# Nanobody substitutions against a Meiothermus DsrE family protein

The target is a DsrE family protein from Meiothermus, possibly one domain of a longer chain, and the binder is a 122-residue nanobody. Nothing here comes from experiment: both the structures and the effects on binding are computed predictions.

Target sequence: MSLKKLIFFVTSGPANPSQATRAFRFAKTAHAEGLPAEVRLAGEAVLFARTQEFAALPSDSPLREHMQAVMDTPEIKVTLCPVSAQRHVLTKEHLVHPRFEFKYLAKVLREVSEGSAEFIYLG

Starting nanobody: DVQLVESGGGSVQAGGSLRLSCAASGRTISDFITAWFRQAPGKEREFVVAINVGDGRTSYADSVKGRFTISVDNAKDTVYLQMNSLKPEDTAVYYCAALDLRRSEDGSYQYWGLGTQVTVSS

Folding the sequences together gives this model.
């Protein structure tokens, strides 16, 4: 029996980075506890996945630290809402990491409905 | 489906200007991100600029910022690339591409033109 994946869902963008900071920290912590983890970005939060946005974070930013840890951990998935990404011209060419994926809402809903994932909305 | 046709390529001396066009047919381009890519001989294809045709938001590669400008004419379903202050390293085949992320499984550009040659001589 597999453990359910925890999906930490964020929509707040760079104007209020605290929820994204929590999402990446929670995903890192969940993974350290042996729990499968995903960070899902939608709305303005997709902007955190942009190379230039990540590069602009201060060197002592907690968000930078936690995002880097997640990017260094292949087992933690990071997914983006395609509708939100298109609105912001955020394509594969702009992603800070090649393992970040565009994931349709229908696939997320199927995972939750089948009991293989739990949604944790952070805002 | 969308068909993309580039035009406006040619030869120019360094410091000169060219304007490329990408004419779309089949579907209106307002549903797409449209981009220019370029490929020099012996090199991999590289990103130049993209525009969300519906709202005009753009993203430029650092190597062309300030020199290249993308624009759109929705009535003609045409995207333009104004290239100023051209350098020999801008020599390449320029490709127009279109993507609707809401309908793309992996985020790759779905439609491509055949390209137009730009040659910048010293």
């Amino acid at each position: 029996m597999s453990l359910k994946k925890l999906i930490f869902f964020v929509t707040s963008g760079p104007a209020n980075p605290s929820q994204a900071t929590r999402a990446f920290r929670f995903a890192k912590t969940a993974h350290a506890e042996g729990l499968p983890a995903e960070v899902r970005l939608a709305g303005e939060a997709v902007l955190f996945a942009r190379t230039q946005e990540f590069a602009a974070l201060p060197s002592d930013s907690p968000l930078r630290e936690h995002m880097q840890a997640v990017m260094d951990t292949p087992e933690i998935k990071v997914t983006l809402c395609p509708v939100s990404a298109q609105r912001h011209v955020l394509t594969k060419e702009h992603l800070v990491h090649p393992r970040f994926e565009f994931k349709y809402l229908a696939k997320v809903l199927r995972e939750v409905s089948e009991g293989s994932a739990e949604f944790i909305y952070l805002g | 489906d969308v068909q993309l046709v580039e035009s406006g390529g040619g030869s120019v001396q360094a410091g000169g200007s060219l304007r490329l066009s990408c004419a779309a047919s089949g579907r209106t381009i307002s549903d797409f991100i449209t981009a220019w890519f370029r490929q020099a001989p012996g090199k991999e294809r590289e990103f130049v600029v993209a525009i969300n045709v519906g709202d005009g938001r753009t993203s430029y590669a650092d190597s062309v910022k300030g020199r290249f400008t993308i624009s759109v004419d929705n009535a003609k379903d045409t995207v333009y690339l104004q290239m100023n202050s051209l350098k020999p390293e801008d020599t390449a085949v320029y490709y127009c591409a279109a993507l609707d992320l809401r309908r793309s499984e992996d985020g790759s550009y779905q439609y491509w033109g055949l390209g137009t040659q730009v040659t910048v001589s010293s």

The site is a largely helical stretch of the target from Pro82 to His94, together with nearby Phe102 and Tyr104. It mixes polar side chains, such as Gln86, Arg87 and His88, with nonpolar ones, such as Val83 and Val89. The nanobody meets it with all three binding loops (CDRs), while framework residues Phe37 and Phe47 rest against target Glu93.

Both chains are numbered sequentially, without an antibody scheme. Every substitution is in the nanobody, and each trial is compared with the current lead, initially the starting design.

1. Asp100Leu replaces a CDR3 aspartate that only grazes target Gln86. The variant underperforms in silico by a wide margin, and no reliable binding pose emerges. So light a contact does not explain the loss; the aspartate may instead help hold CDR3 in shape.

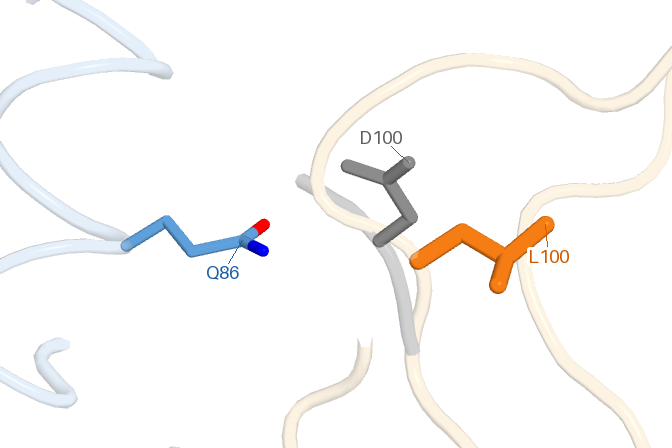
Asp100Leu overlaid on the lead's pose near target Gln86, with the old side chain gray, the new one orange and target residues blue. Only one of the repeated predictions is pictured each time, with dashes for its possible hydrogen bonds; the text goes by what most predictions agree on, which may be fewer bonds.

2. Arg57His and Gly107Glu are made together. Arg57, in CDR2, hydrogen bonds to target His88 and the Arg87 backbone, while Gly107, in CDR3, brushes target Lys92 and Phe102. The pair is computed to be strongly unfavorable and cannot be placed with confidence. Histidine may not reach arginine's partners, or glutamate may crowd the loop, but the effects cannot be separated.

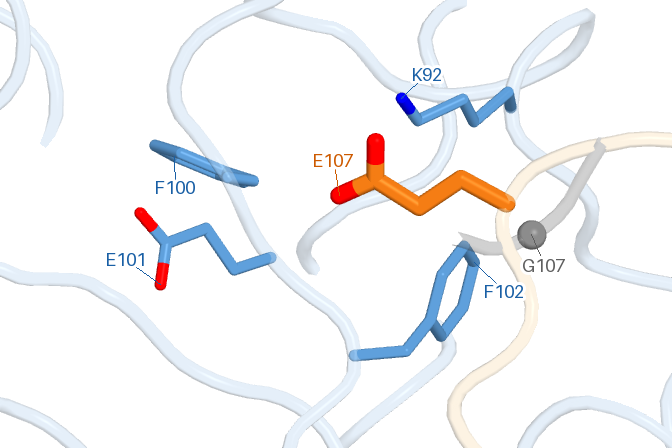
Gly107Glu overlaid on the lead's pose, with target Lys92, Phe100, Glu101 and Phe102.

3. Ala50Val enlarges a CDR2 residue in faint contact with target Val89. The modelled interaction gets much weaker, and the pose becomes uncertain. Valine could in principle add hydrophobic contact, but the space here probably cannot take two more methyl groups.

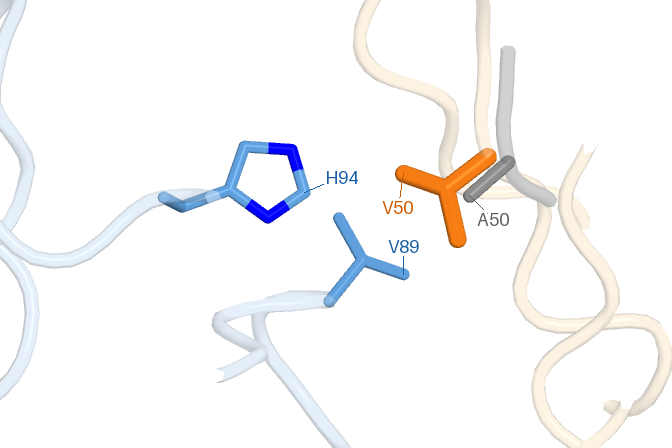
Ala50Val beside target Val89 and His94.

4. Asp106Met changes a CDR3 residue at the fringe of target Lys92 and Phe102. It is computed to be highly unfavorable, with no dependable pose. Aspartate may offer a useful negative charge near the lysine or stabilize the turn of the loop, and methionine would do neither.

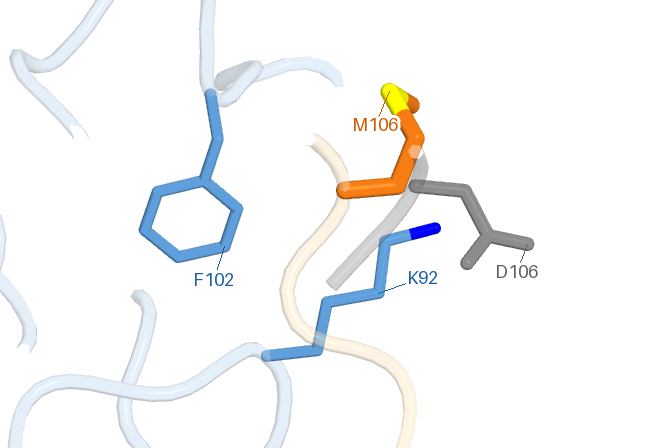
Asp106Met overlaid on the lead's pose, with target Lys92 and Phe102.

5. Leu101Ile swaps a CDR3 leucine for its isomer. The leucine nestles among target Pro82, Ala85, Gln86 and Phe102, and its backbone hydrogen bonds to Gln86. The variant underperforms badly in silico and finds no convincing placement. Since size and hydrophobicity barely change, shape is the likely cause: isoleucine branches closer to the backbone and would fill this hollow differently.

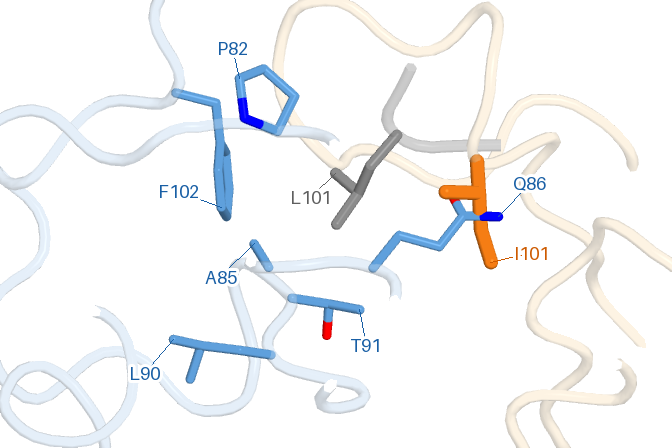
Leu101Ile overlaid on the lead's pose, among target Pro82, Ala85, Gln86 and Phe102.

6. Asp31Leu and Asp100Arg remove two acidic side chains. Asp31, in CDR1, hydrogen bonds through its backbone to target Gln86, which Asp100 touches lightly. The modelled interaction weakens sharply, leaving the pose unresolved. Losing Asp100 could be enough, given trial 1, so this says little about position 31.

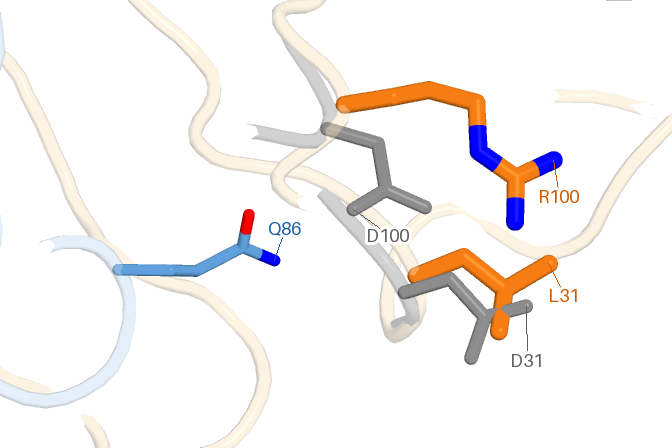
Asp31Leu and Asp100Arg overlaid on the lead's pose near target Gln86.

7. Gly107Arg puts a long, positive side chain where glycine skims target Lys92 and Phe102. The substitution is computed to be unfavorable. Arg107 lies against target Thr91 and Phe102, hydrogen bonds to Tyr104, and pairs backbone to backbone with Lys92, but the whole nanobody shifts. Its Ser59 and Tyr109 gain hydrogen bonds to target Arg50 and Glu93, respectively. Meanwhile, its Asp31 and Ile33 lose their contacts with Gln86, Phe47 leaves Glu93, and Arg57 approaches the like charge of target Arg87. The new contacts apparently do not repay that disruption.

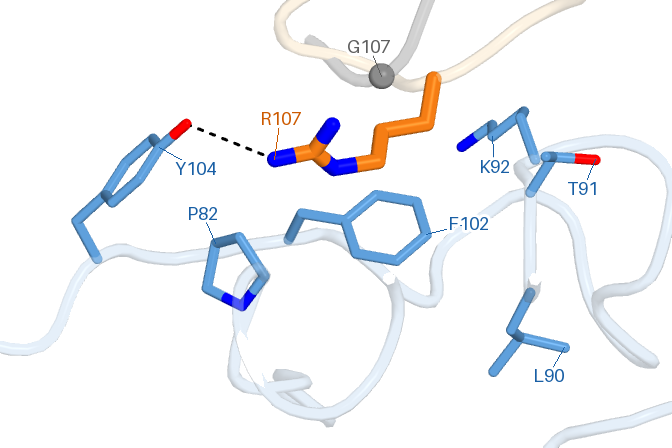
Gly107Arg with target Thr91, Lys92, Phe102 and Tyr104.

8. Asp100Glu keeps the charge and adds one methylene to the side chain that grazes target Gln86. The variant underperforms in silico, and its pose is not reliable. Charge alone is evidently insufficient. Taken with the leucine and arginine variants, this suggests that the loop depends on a carboxylate at aspartate's exact reach.

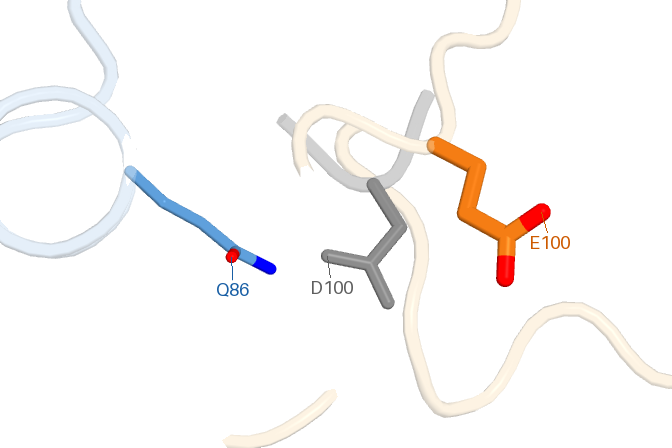
Asp100Glu near target Gln86.

9. Ser59Pro alters a CDR2 serine that both rests against and hydrogen bonds to target His94. The modelled interaction gets weaker, with no well-defined pose. Proline has no hydroxyl to offer the histidine and also constrains the backbone, and either could account for the result.

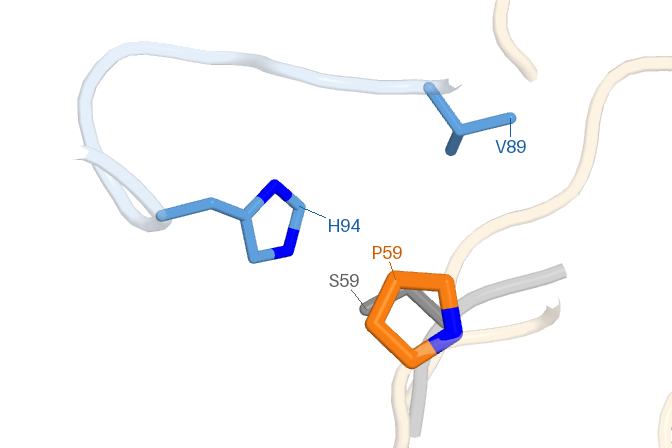
Ser59Pro beside target Val89 and His94.

10. Leu101Ala and Asp106Asn are combined in CDR3, where the leucine sits among target Pro82, Ala85, Gln86 and Phe102 and the aspartate borders Lys92 and Phe102. Together they are computed to be very unfavorable, and the complex cannot be modelled confidently. Alanine would leave the hollow largely empty and asparagine removes a charge. Both positions have already proved sensitive, so neither can be singled out.

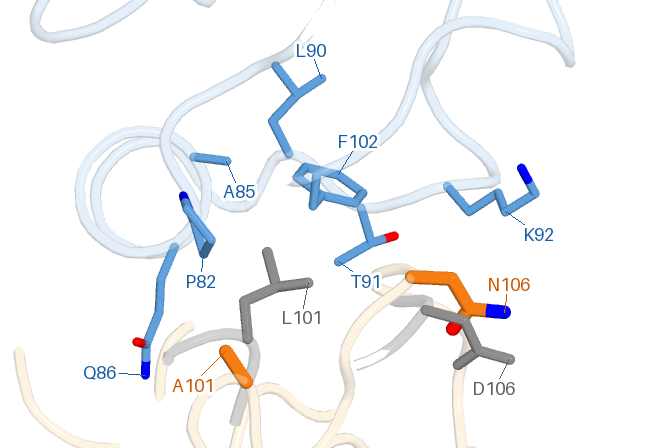
Leu101Ala and Asp106Asn with target Pro82, Ala85, Gln86, Lys92 and Phe102.

11. Asp55Asn turns a carboxylate into an amide in CDR2, where the aspartate makes only glancing contact with target Arg87. This variant outperforms the current lead in silico and replaces it. Asn55 hydrogen bonds to the Arg87 backbone. An amide can donate to a backbone carbonyl, which a charged aspartate cannot, and that probably matters more here than charge attraction to the arginine.

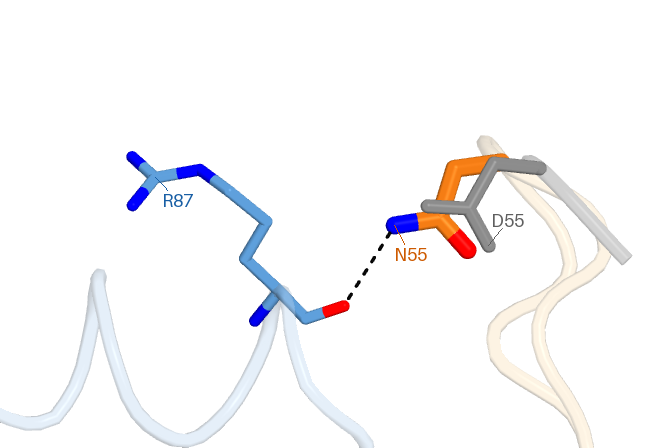
Asp55Asn beside target Arg87.

12. Asn52Arg lengthens a CDR2 side chain that hydrogen bonds to the backbone of target Gln86. The modelled interaction becomes far weaker than the current lead's, and no trustworthy pose is found. Arginine is likely too long to reproduce this close bond, and it would bring positive charge toward target Arg87.

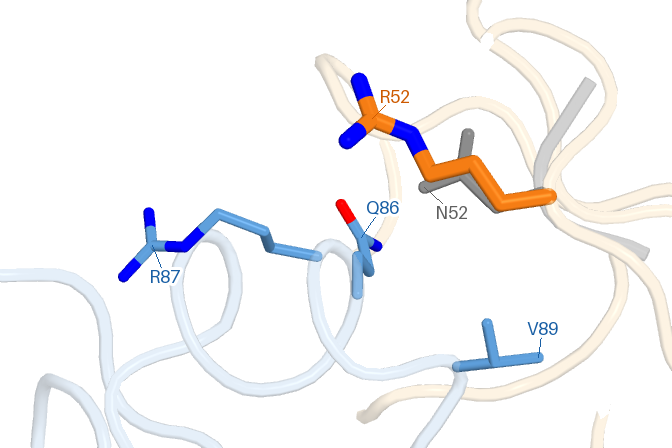
Asn52Arg with target Gln86, Arg87 and Val89.

13. Ser104Gly removes the side chain of a CDR3 residue whose backbone hydrogen bonds to target Tyr104. The change is computed to be markedly unfavorable, and the placement is left in doubt. Glycine could still make that bond, so the contact does not explain the result; added flexibility in the loop might.

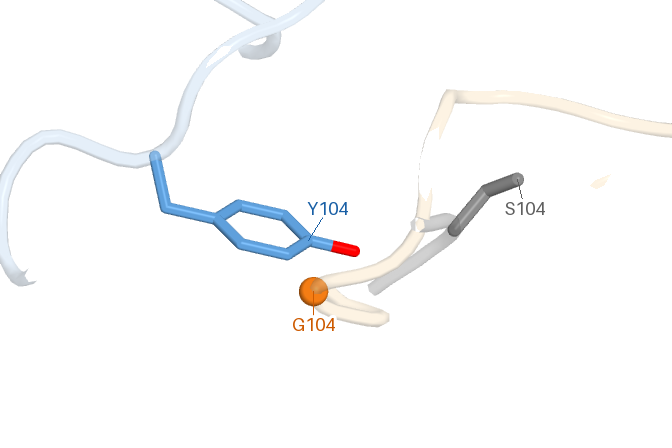
Ser104Gly overlaid on the lead's pose beside target Tyr104.

14. Ile33Thr makes a CDR1 side chain smaller and more polar where it lies across target Gln86, Val89 and Thr91. The variant greatly underperforms in silico, without a settled pose. Threonine keeps the branching but would cover less surface and put a hydroxyl against a partly nonpolar patch, which is the probable cost.

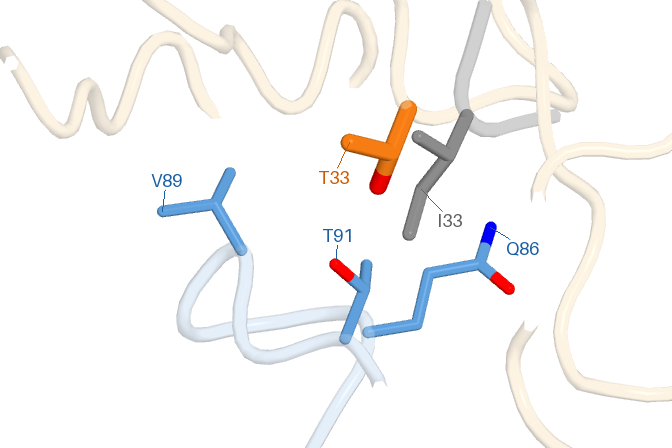
Ile33Thr with target Gln86, Val89 and Thr91.

15. Thr28Pro and Arg57Val are introduced together. Thr28, in CDR1, has no persistent target contact, and in the current lead Arg57 hydrogen bonds to target His88. The modelled interaction gets stronger, and both substitutions are carried forward. Val57 packs against target His88 and Val89, while Pro28 makes no lasting contact. Valine may suit that surface and remove repulsion from target Arg87, and proline may stiffen CDR1, but neither is tested alone.

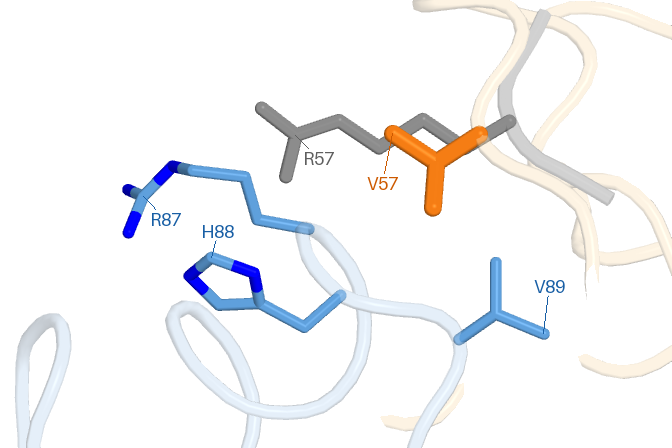
Arg57Val with target Arg87, His88 and Val89.

16. Val53Ala trims a CDR2 residue that has no consistent contact with the target. The substitution is computed to be favorable and joins the current lead. Ala53 does not engage the target either, but over in CDR3 the backbone of Arg103 gains a hydrogen bond to target Tyr104. Any benefit seems indirect, perhaps a small resettling of the loops.

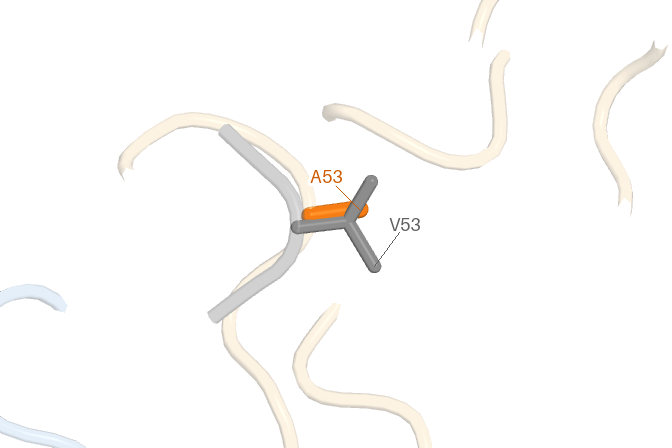
Val53Ala, with no target residue close enough to be drawn.

The best design overall carries Thr28Pro, Val53Ala, Asp55Asn and Arg57Val. It far outperforms the starting nanobody in silico, and its interface is predicted with confidence.

Final nanobody: DVQLVESGGGSVQAGGSLRLSCAASGRPISDFITAWFRQAPGKEREFVVAINAGNGVTSYADSVKGRFTISVDNAKDTVYLQMNSLKPEDTAVYYCAALDLRRSEDGSYQYWGLGTQVTVSS

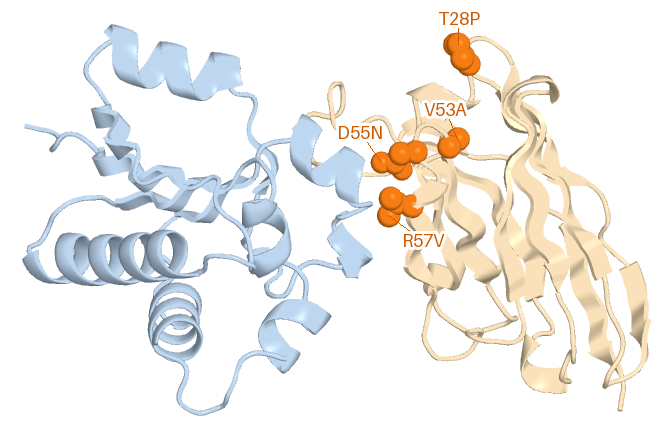
The final complex, with the target pale blue, the nanobody pale orange and the side chains that differ from the start as orange spheres.

For this target, the predictions favor closely fitted hydrophobic side chains surrounded by short polar contacts. The nanobody needs leucine at 101, against target Pro82, Ala85, Gln86 and Phe102, and isoleucine at 33, across target Gln86, Val89 and Thr91. In CDR2, the models prefer asparagines at 52 and 55 to bond with the target backbone at Gln86 and Arg87, serine at 59 for target His94, and alanines at 50 and 53. Valine at 57 fits against target His88 and Val89, though its predicted gain is shared with Pro28.

CDR3 appears to depend on its shape as much as its side-chain contacts. In the final model, its backbone bonds to target Gln86, Tyr104 and Lys92, and the predictions favor keeping the nanobody's Asp100, Ser104, Asp106 and Gly107. They argue against extra bulk at 50, 52 or 107, proline at 59, a smaller polar residue at 33, and even conservative swaps at 100 or 101.